# Tuning a nanobody against a Rhodospirillales UPF0102 protein

The target is UPF0102 protein SAMN05421779_104404, or possibly one domain of it: MIETPPTADSKGRRAENVAALTLRFLGWQIEARRFTSGRGSGAGEVDLVARKGPVLAFIEVKARPTTTEALEAVTADQRQRIARAAEGWIAKHPSDAQAQIRFDVIAVPASGRPLHLADAWRPEPEDSAKPRERWRGFAQNT

The starting binder is a nanobody: QVQLQESGGGLVQAGGSLRLSCAASGNLSAFLIVGWYRQAPGKEREFVAAITRSGTAVYADSVKGRFTISRDNAKNTVYLQMNSLKPEDTAVYYCASGSLYYWGQGTQVTVSS

Folding the sequences together gives this model.
């Protein structure tokens, strides 16, 4: 049997493995990998679901050299699928509705260490003209 | 310009009912998850209920079967119907986004015995 060359999917799995190891080293608990919910055009999917303290992060991993490039690679369609995955997660794990839900991106360059862009995007429209207010409590811990 | 504002709190006798409202100033469909939390004096905030954009509802065990969360997209509002109220339900009730970045001001619910 002749070996086939690496595919784009195998490169993505390699990047995901590197990201997961990096997160564990930094104290994150990986709750799930390649989590999916629903079916067809309504399906949700996300590379990693991870927890650290009060934060529950839905994390997309991109094999890109910078966080800017990785964020740009997360398309609007992909953001919708990740949001649906978060909805599906809460339906299965109701106690997690009280966590601080966050959407992150990890860039995994060909060489060098992964770069974690925390709070990379939000599904709600931003209003830069108004002061931000945060819930005090769990979200203030470092 | 995203704001959440609670209303509908008040004083009610044990066994009674109350309906809380959470009005979104922007488009409610921009909120992936809207939840209700409550805080009694001297206690930590606790989760009460949440509803997703697709309509999936989740509840804390302490309120399951008594409280119902719903959303009305036409009115841009999330509701919490509270039935069979008990004195231990007395708290300030907050409406918040799932990121906990957007919070309302809170509405007082007092259940007398």
């Amino acid at each position: 049997m002749i070996e086939t060359p690496p595919t784009a999917d195998s490169k993505g799995r390699r990047a995901e493995n590197v990201a997961a190891l990096t997160l564990r080293f930094l104290g994150w608990q990986i709750e799930a990998r390649r989590f999916t919910s629903g079916r067809g055009s309504g399906a949700g999917e996300v590379d990693l679901v991870a927890r650290k303290g009060p934060v529950l992060a839905f994390i997309e991993v991109k094999a890109r050299p910078t966080t800017t490039e990785a964020l740009e690679a997360v398309t609007a369609d992909q953001r919708q699928r990740i949001a649906r995955a978060a909805e599906g997660w809460i339906a299965k794990h109701p106690s997690d509705a009280q966590a601080q839900i966050r959407f992150d991106v990890i860039a995994v360059p060909a060489s060098g260490r992964p770069l974690h862009l925390a709070d990379a995007w939000r599904p709600e429209p931003e209003d830069s003209a108004k002061p931000r207010e945060r819930w005090r409590g769990f979200a203030q811990n470092t | 310009q995203v704001q959440l504002q609670e209303s509908g709190g008040g004083l009610v006798q044990a066994g009674g009912s109350l309906r809380l409202s959470c009005a979104a100033s922007g488009n409610l469909s921009a909120f992936l998850i809207v939840g209700w939390y409550r805080q009694a004096p001297g206690k930590e905030r606790e989760f009460v209920a949440a509803i997703t954009r697709s309509g999936t509802a989740v509840y804390a065990d302490s309120v399951k079967g008594r409280f119902t969360i719903s959303r009305d997209n036409a009115k841009n509002t999330v509701y919490l119907q509270m039935n069979s109220l008990k004195p231990e339900d007395t708290a300030v009730y907050y409406c918040a986004s799932g990121s906990l970045y957007y919070w309302g001001q809170g509405t007082q619910v007092t259940v007398s015995s």

The target's site includes a helical stretch from Ala83 to Gln98, strand residues Gln100, Ile101 and Phe103, and a charged loop around Glu124. Numbering runs sequentially along each chain, without an antibody scheme. All structures and outcomes are computed, and none has been tested experimentally.

## 1. V58F

Q: The binder's Val58, in CDR2, rests against the target's Pro94 and Ala97. How does phenylalanine fare there?

A: Predicted affinity decreases, and the candidate has no reliable pose. The ring may be too bulky for this spot.

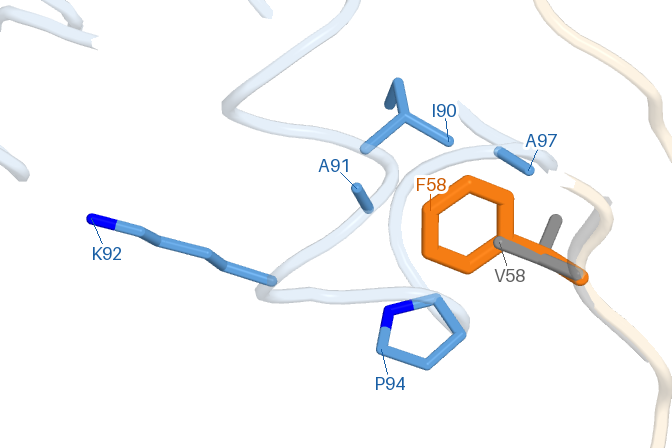
V58F overlaid on the earlier pose near target Pro94 and Ala97, with the old side chain gray, the new one orange and target residues blue. Only one of the repeated predictions is pictured each time, with dashes for its possible hydrogen bonds; the text follows the consensus of the predictions, so the two can differ.

## 2. R53S

Q: In the binder's CDR2, Arg53 forms a salt bridge with the target's Glu87. What happens with serine?

A: The mutation is computed to be unfavorable, and the binder's placement becomes uncertain. Serine probably lacks the reach and positive charge that suit this acidic neighbor.

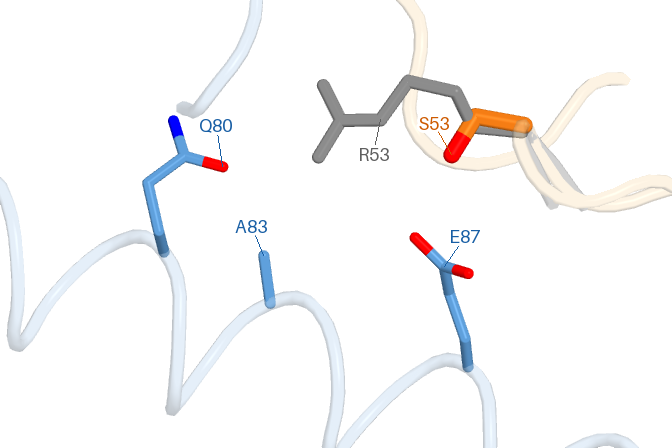
R53S overlaid on the earlier pose, near target Ala83 and Glu87.

## 3. T56I

Q: Thr56 of the binder's CDR2 lies against the target's Ala91. What does isoleucine do?

A: Predicted affinity increases greatly, making this the best design so far. Ile56 keeps the Ala91 contact, and replacing a hydroxyl with hydrocarbon plausibly suits that nonpolar surface. The binder's Ile33 and Thr52 also gain contacts with the target's Ile101 and Ile90, respectively, though some packing elsewhere is lost.

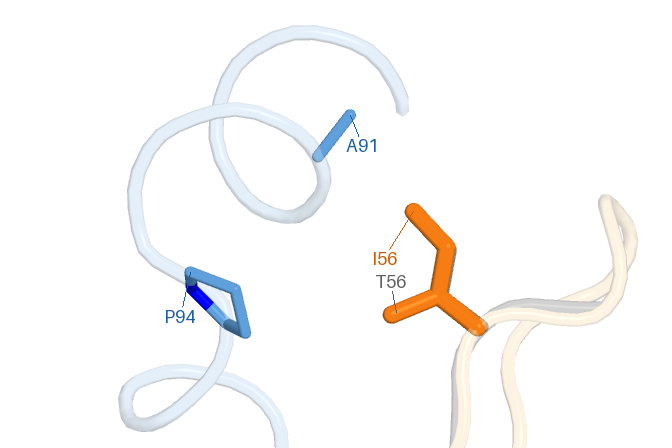
T56I near target Ala91 and Pro94, with the old binder overlaid on the new pose.

## 4. A30L

Q: The binder's Ala30, in CDR1, only grazes the target's Pro123, Glu124 and Pro125. How does leucine compare?

A: Predicted affinity decreases. Leu30 does settle against the target's Pro125, so the contacts leave this result unexplained.

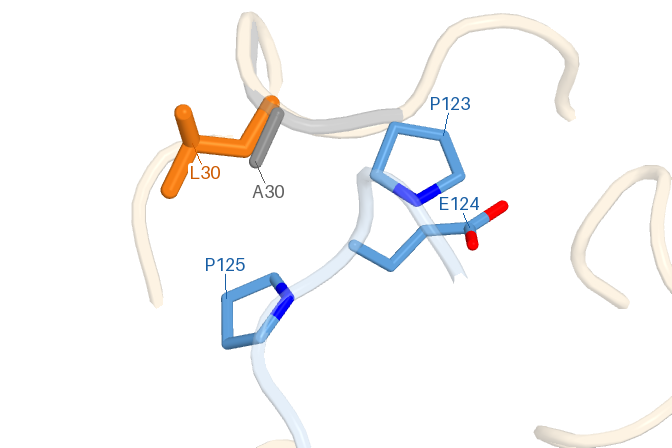
A30L beside target Pro123, Glu124 and Pro125.

## 5. Y101R

Q: Tyr101, in the binder's CDR3, leans on the target's Arg122 and Arg132. What follows from arginine here?

A: This is computed to be strongly unfavorable. Arg101 sits against the target's Arg122, the pose shifts, and the binder's Leu32 leaves the target's Pro123. Like charges meeting without a compensating salt bridge may be responsible.

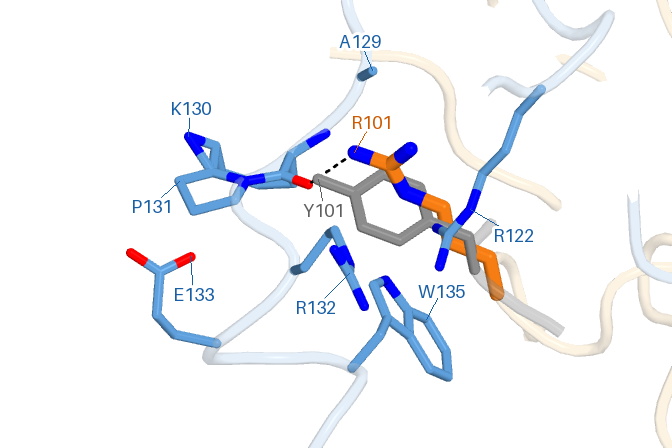
Y101R with target residues including Arg122 and Arg132.

## 6. V58Q

Q: The binder's Val58 still meets the target's Pro94 and Ala97. What is the effect of glutamine?

A: Predicted affinity decreases sharply, and no dependable pose emerges. A longer, polar side chain probably fits this nonpolar patch poorly.

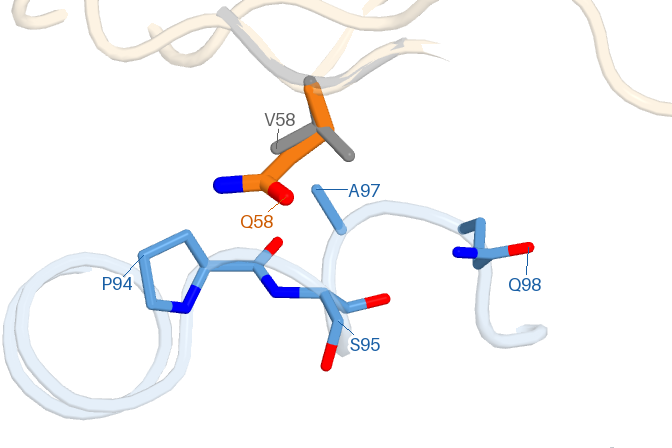
V58Q overlaid on the earlier pose, near target Pro94 and Ala97.

## 7. L100W

Q: In CDR3, the binder's Leu100 contacts the target's Phe138. How does tryptophan perform?

A: There is a large decrease in predicted affinity. Trp100 hydrogen-bonds to the backbone of the target's Ala99, but the pose moves and the binder's Gly98 loses its backbone bond with the target's Ile101. The rigid ring system may push CDR3 out of place.

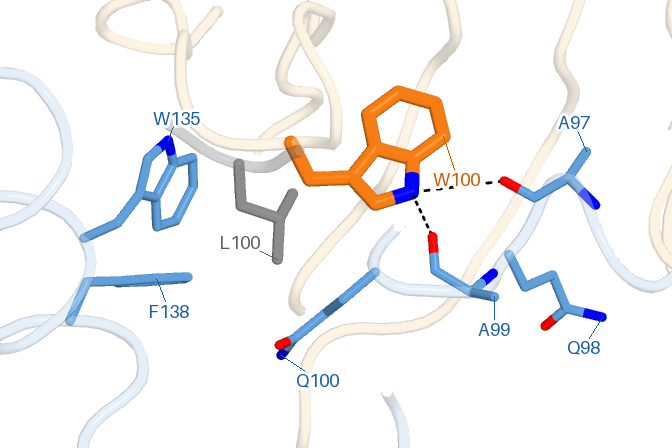
L100W near target Ala99, Trp135 and Phe138.

## 8. Y101G

Q: What if the binder's Tyr101, which touches the target's Arg122 and Arg132, becomes glycine?

A: The mutation is computed to be unfavorable. Gly101 makes no lasting target contact, and in the shifted pose the binder's Phe31 and Leu32 lose packing on the target's Glu124 and Pro123. A sizable side chain here may help steady the binder against that loop.

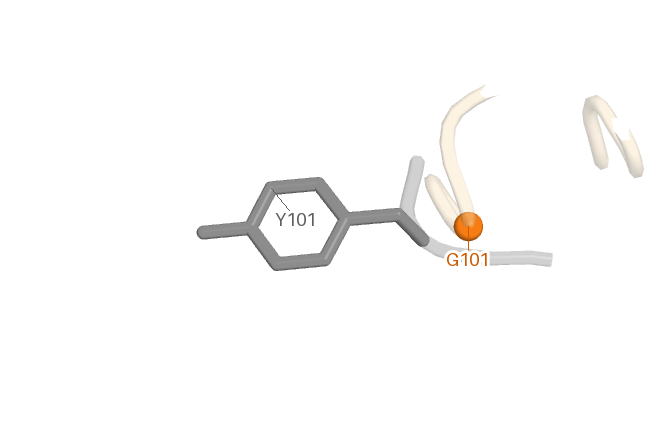
Y101G with the old binder overlaid on the new pose and no target residue near enough to draw.

## 9. G98S

Q: The binder's Gly98, in CDR3, shares a backbone hydrogen bond with the target's Ile101. What does serine change?

A: Predicted affinity decreases steeply. The pose shifts and the bond disappears, leaving Ser98 just brushing the target. Close backbone pairing may require glycine's small size or unusual backbone freedom.

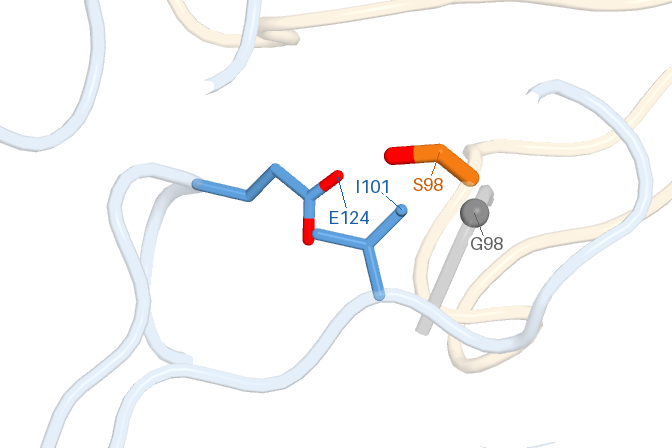
G98S beside target Ile101 and Glu124.

## 10. S99N

Q: Ser99 of the binder's CDR3 lightly touches the target's Gln100, Ile101 and Arg122. How does asparagine fare?

A: The candidate is computed to be unfavorable. Asn99 gains hydrogen bonds with the target's Gln100 and Glu124, yet the pose shifts. The contacts offer no clear cause, and extra hydrogen bonds evidently do not guarantee a better prediction.

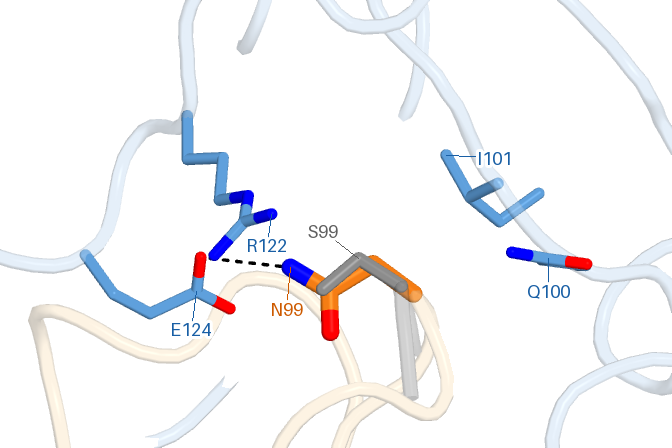
S99N among target Gln100, Ile101, Arg122 and Glu124.

## 11. R53I

Q: The binder's Arg53 lies along the target's Glu87 and forms a salt bridge with it. What about isoleucine?

A: Predicted affinity decreases greatly, with no trustworthy pose. As with serine, removing the positive charge near the target's Glu87 is a likely cause.

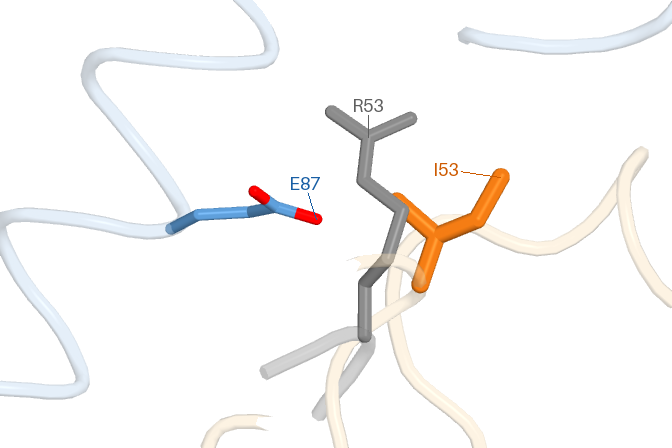
R53I beside target Glu87.

## 12. L100Q

Q: The binder's Leu100 rests on the target's Phe138. What results from glutamine?

A: Predicted affinity increases, and L100Q joins T56I in the best design so far. The binder's new Gln100 hydrogen-bonds to the backbone of the target's Gln98 and Ala99 and lies against the target's own Gln100. A slim, flexible amide can probably reach this backbone without the disruption seen with tryptophan.

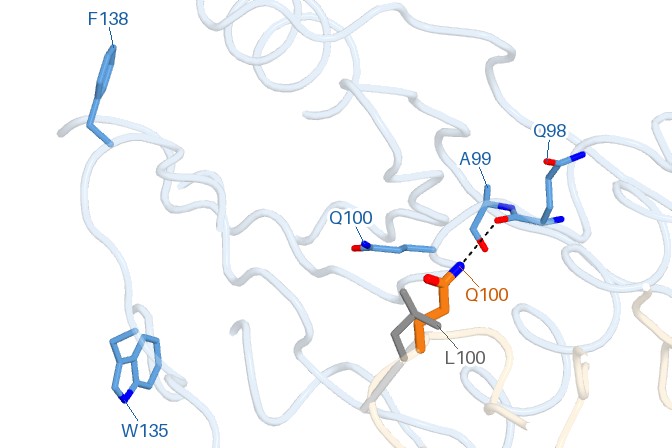
L100Q near target Gln98, Ala99 and Gln100.

## 13. A30L

Q: With L100Q in place, the binder's Ala30 still skims the target's Pro123, Glu124 and Pro125. What does leucine do now?

A: Predicted affinity is essentially unchanged, and the mutation is not kept. Leu30 again meets the target's Pro125, a contact that seems to bring no benefit by itself.

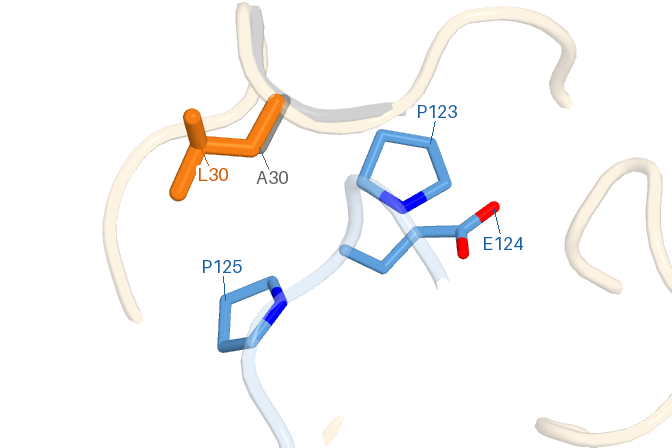
A30L next to target Pro123, Glu124 and Pro125.

## 14. A30L/V34I/R53K/Y101R

Q: The binder's Ala30 grazes the target's Pro123 to Pro125, and its Val34, in CDR1, has no regular target contact. Its Arg53 pairs with the target's Glu87, and its Tyr101 touches the target's Arg122 and Lys130. How do these mutations fare together?

A: The combination is computed to be favorable and becomes the best design so far. Leu30 keeps to the target's Pro125 and forms a backbone bond with Glu124, while the binder's Leu32 gains one with the target's Pro123. Ile34 stays off the interface, and Lys53 keeps a positive charge but hardly touches the target's Glu87.

Arg101 remains near the target's Arg122, but now forms salt bridges with its Asp119 and Glu133, which may offset the repulsion. No single mutation can take the credit, and neither A30L nor Y101R helps when tried alone.

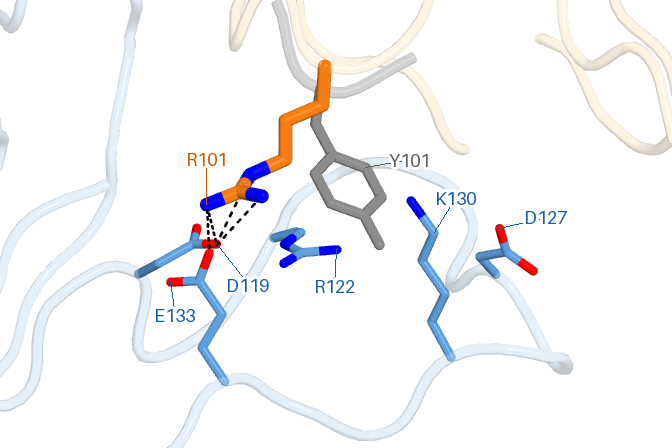
Y101R near target Asp119, Arg122 and Glu133.

## 15. G98L

Q: The backbone of the binder's Gly98 now hydrogen-bonds to the target's Ile101 and Glu124. What is leucine's effect?

A: It is computed to be highly unfavorable. Leu98 contacts the target's Ile101, but the hydrogen bonds go, the pose shifts, and the binder's Leu32 leaves the target's Phe103. Together with serine, this suggests there is little room for a side chain.

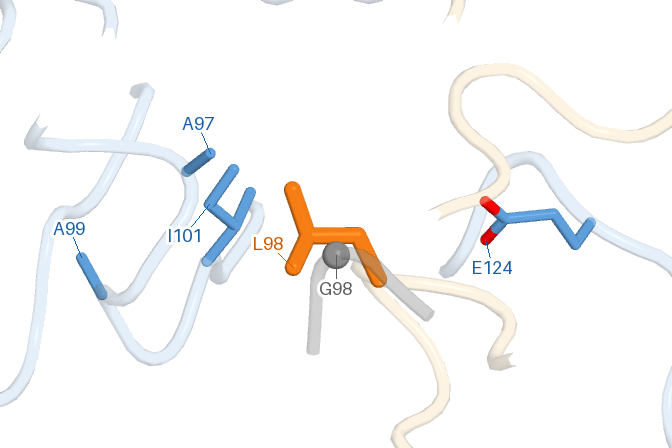
G98L beside target Ile101 and Glu124.

## 16. L30T/I33L/K53I/Q100R

Q: The binder's Leu30 holds the target's Glu124 and Pro125, and its Ile33 brushes the target's Ile90 and Ile101. Its Lys53 grazes the target's Glu87, and its Gln100 bonds to the backbone of the target's Gln98 and Ala99. What happens when all four change?

A: Predicted affinity decreases drastically, and the pose is too uncertain to read. Losing the charge at binder position 53 or the amide at 100 could contribute, but the effects cannot be separated.

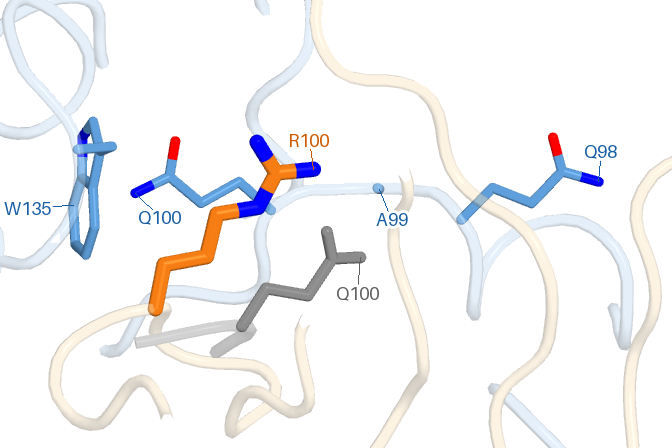
Q100R near target Gln98, Ala99 and Gln100.

## 17. F31I

Q: Phe31, in the binder's CDR1, covers the target's Glu124 and Pro125. How does isoleucine compare?

A: A large decrease in predicted affinity follows. Ile31 retains only the Glu124 contact, and the binder's Leu30 and Leu32 lose their backbone bonds to the target's loop. The flat ring probably helps hold that loop alongside CDR1.

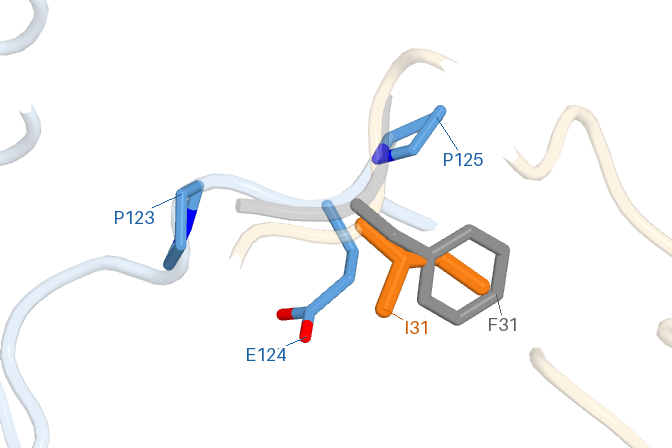
F31I beside target Pro123, Glu124 and Pro125.

## 18. V58L

Q: The binder's Val58 now sits against the target's Ile90 and Pro94. What does leucine do there?

A: The mutation is computed to be very unfavorable. Leu58 touches the same residues, but the binder's Ile56 and Tyr37 lose contact with the target's Glu87 and Gln98, respectively. As with phenylalanine and glutamine, extra length may disturb a snug fit.

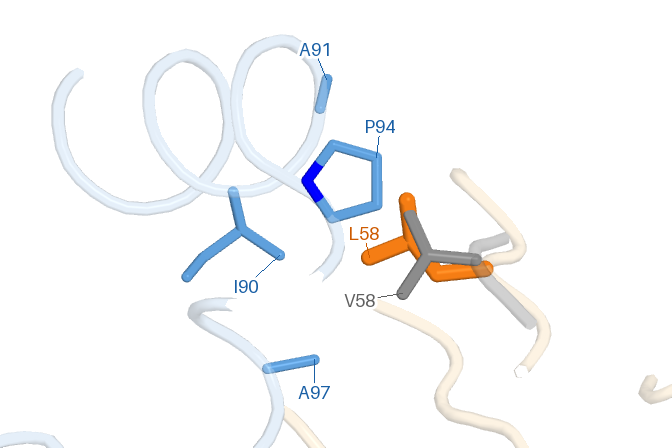
V58L near target Ile90, Ala91, Pro94 and Ala97.

## The best design

The overall best is candidate 14, carrying A30L/V34I/R53K/T56I/L100Q/Y101R: QVQLQESGGGLVQAGGSLRLSCAASGNLSLFLIIGWYRQAPGKEREFVAAITKSGIAVYADSVKGRFTISRDNAKNTVYLQMNSLKPEDTAVYYCASGSQRYWGQGTQVTVSS

Its predicted affinity is far higher than that of the starting binder, and its interface is modelled with confidence.

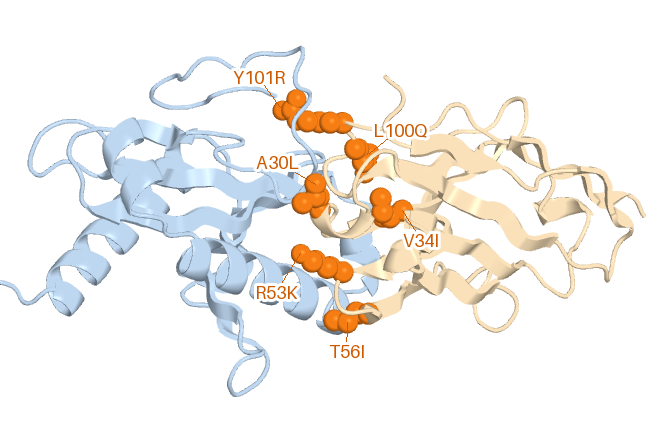
The whole final complex, with the target pale blue, the binder pale orange and side chains that differ from the start as orange spheres.

## What this target wants

Along the target's helical face, the predictions favor closely fitted nonpolar side chains from the binder: Ile56 against Ala91, and compact Val58 against Ile90 and Pro94. The binder's Thr52 and Ser54 hydrogen-bond to the target's Glu87. Arginine or lysine appears preferable at nearby binder position 53, although the final design has no salt bridge there.

At the target's strand, the predictions favor binder Gly98 for backbone pairing with Ile101, a small serine at 99, and glutamine at 100 to reach the backbone of target Gln98 and Ala99.

Against the target's Pro123 to Pro125 loop, they favor the ring of binder Phe31, flanked by backbone bonds from Leu30 and Leu32. Leu32 also contacts the target's Phe103, but is never varied. Binder Arg101 is favored only in the combination where it reaches the target's Asp119 and Glu133.

The predictions argue against larger residues at binder position 58, any side chain at 98, tryptophan at 100, and losing the ring at 31 or the charge at 53. They also disfavor glycine at 101, or an uncompensated positive charge there beside the target's Arg122.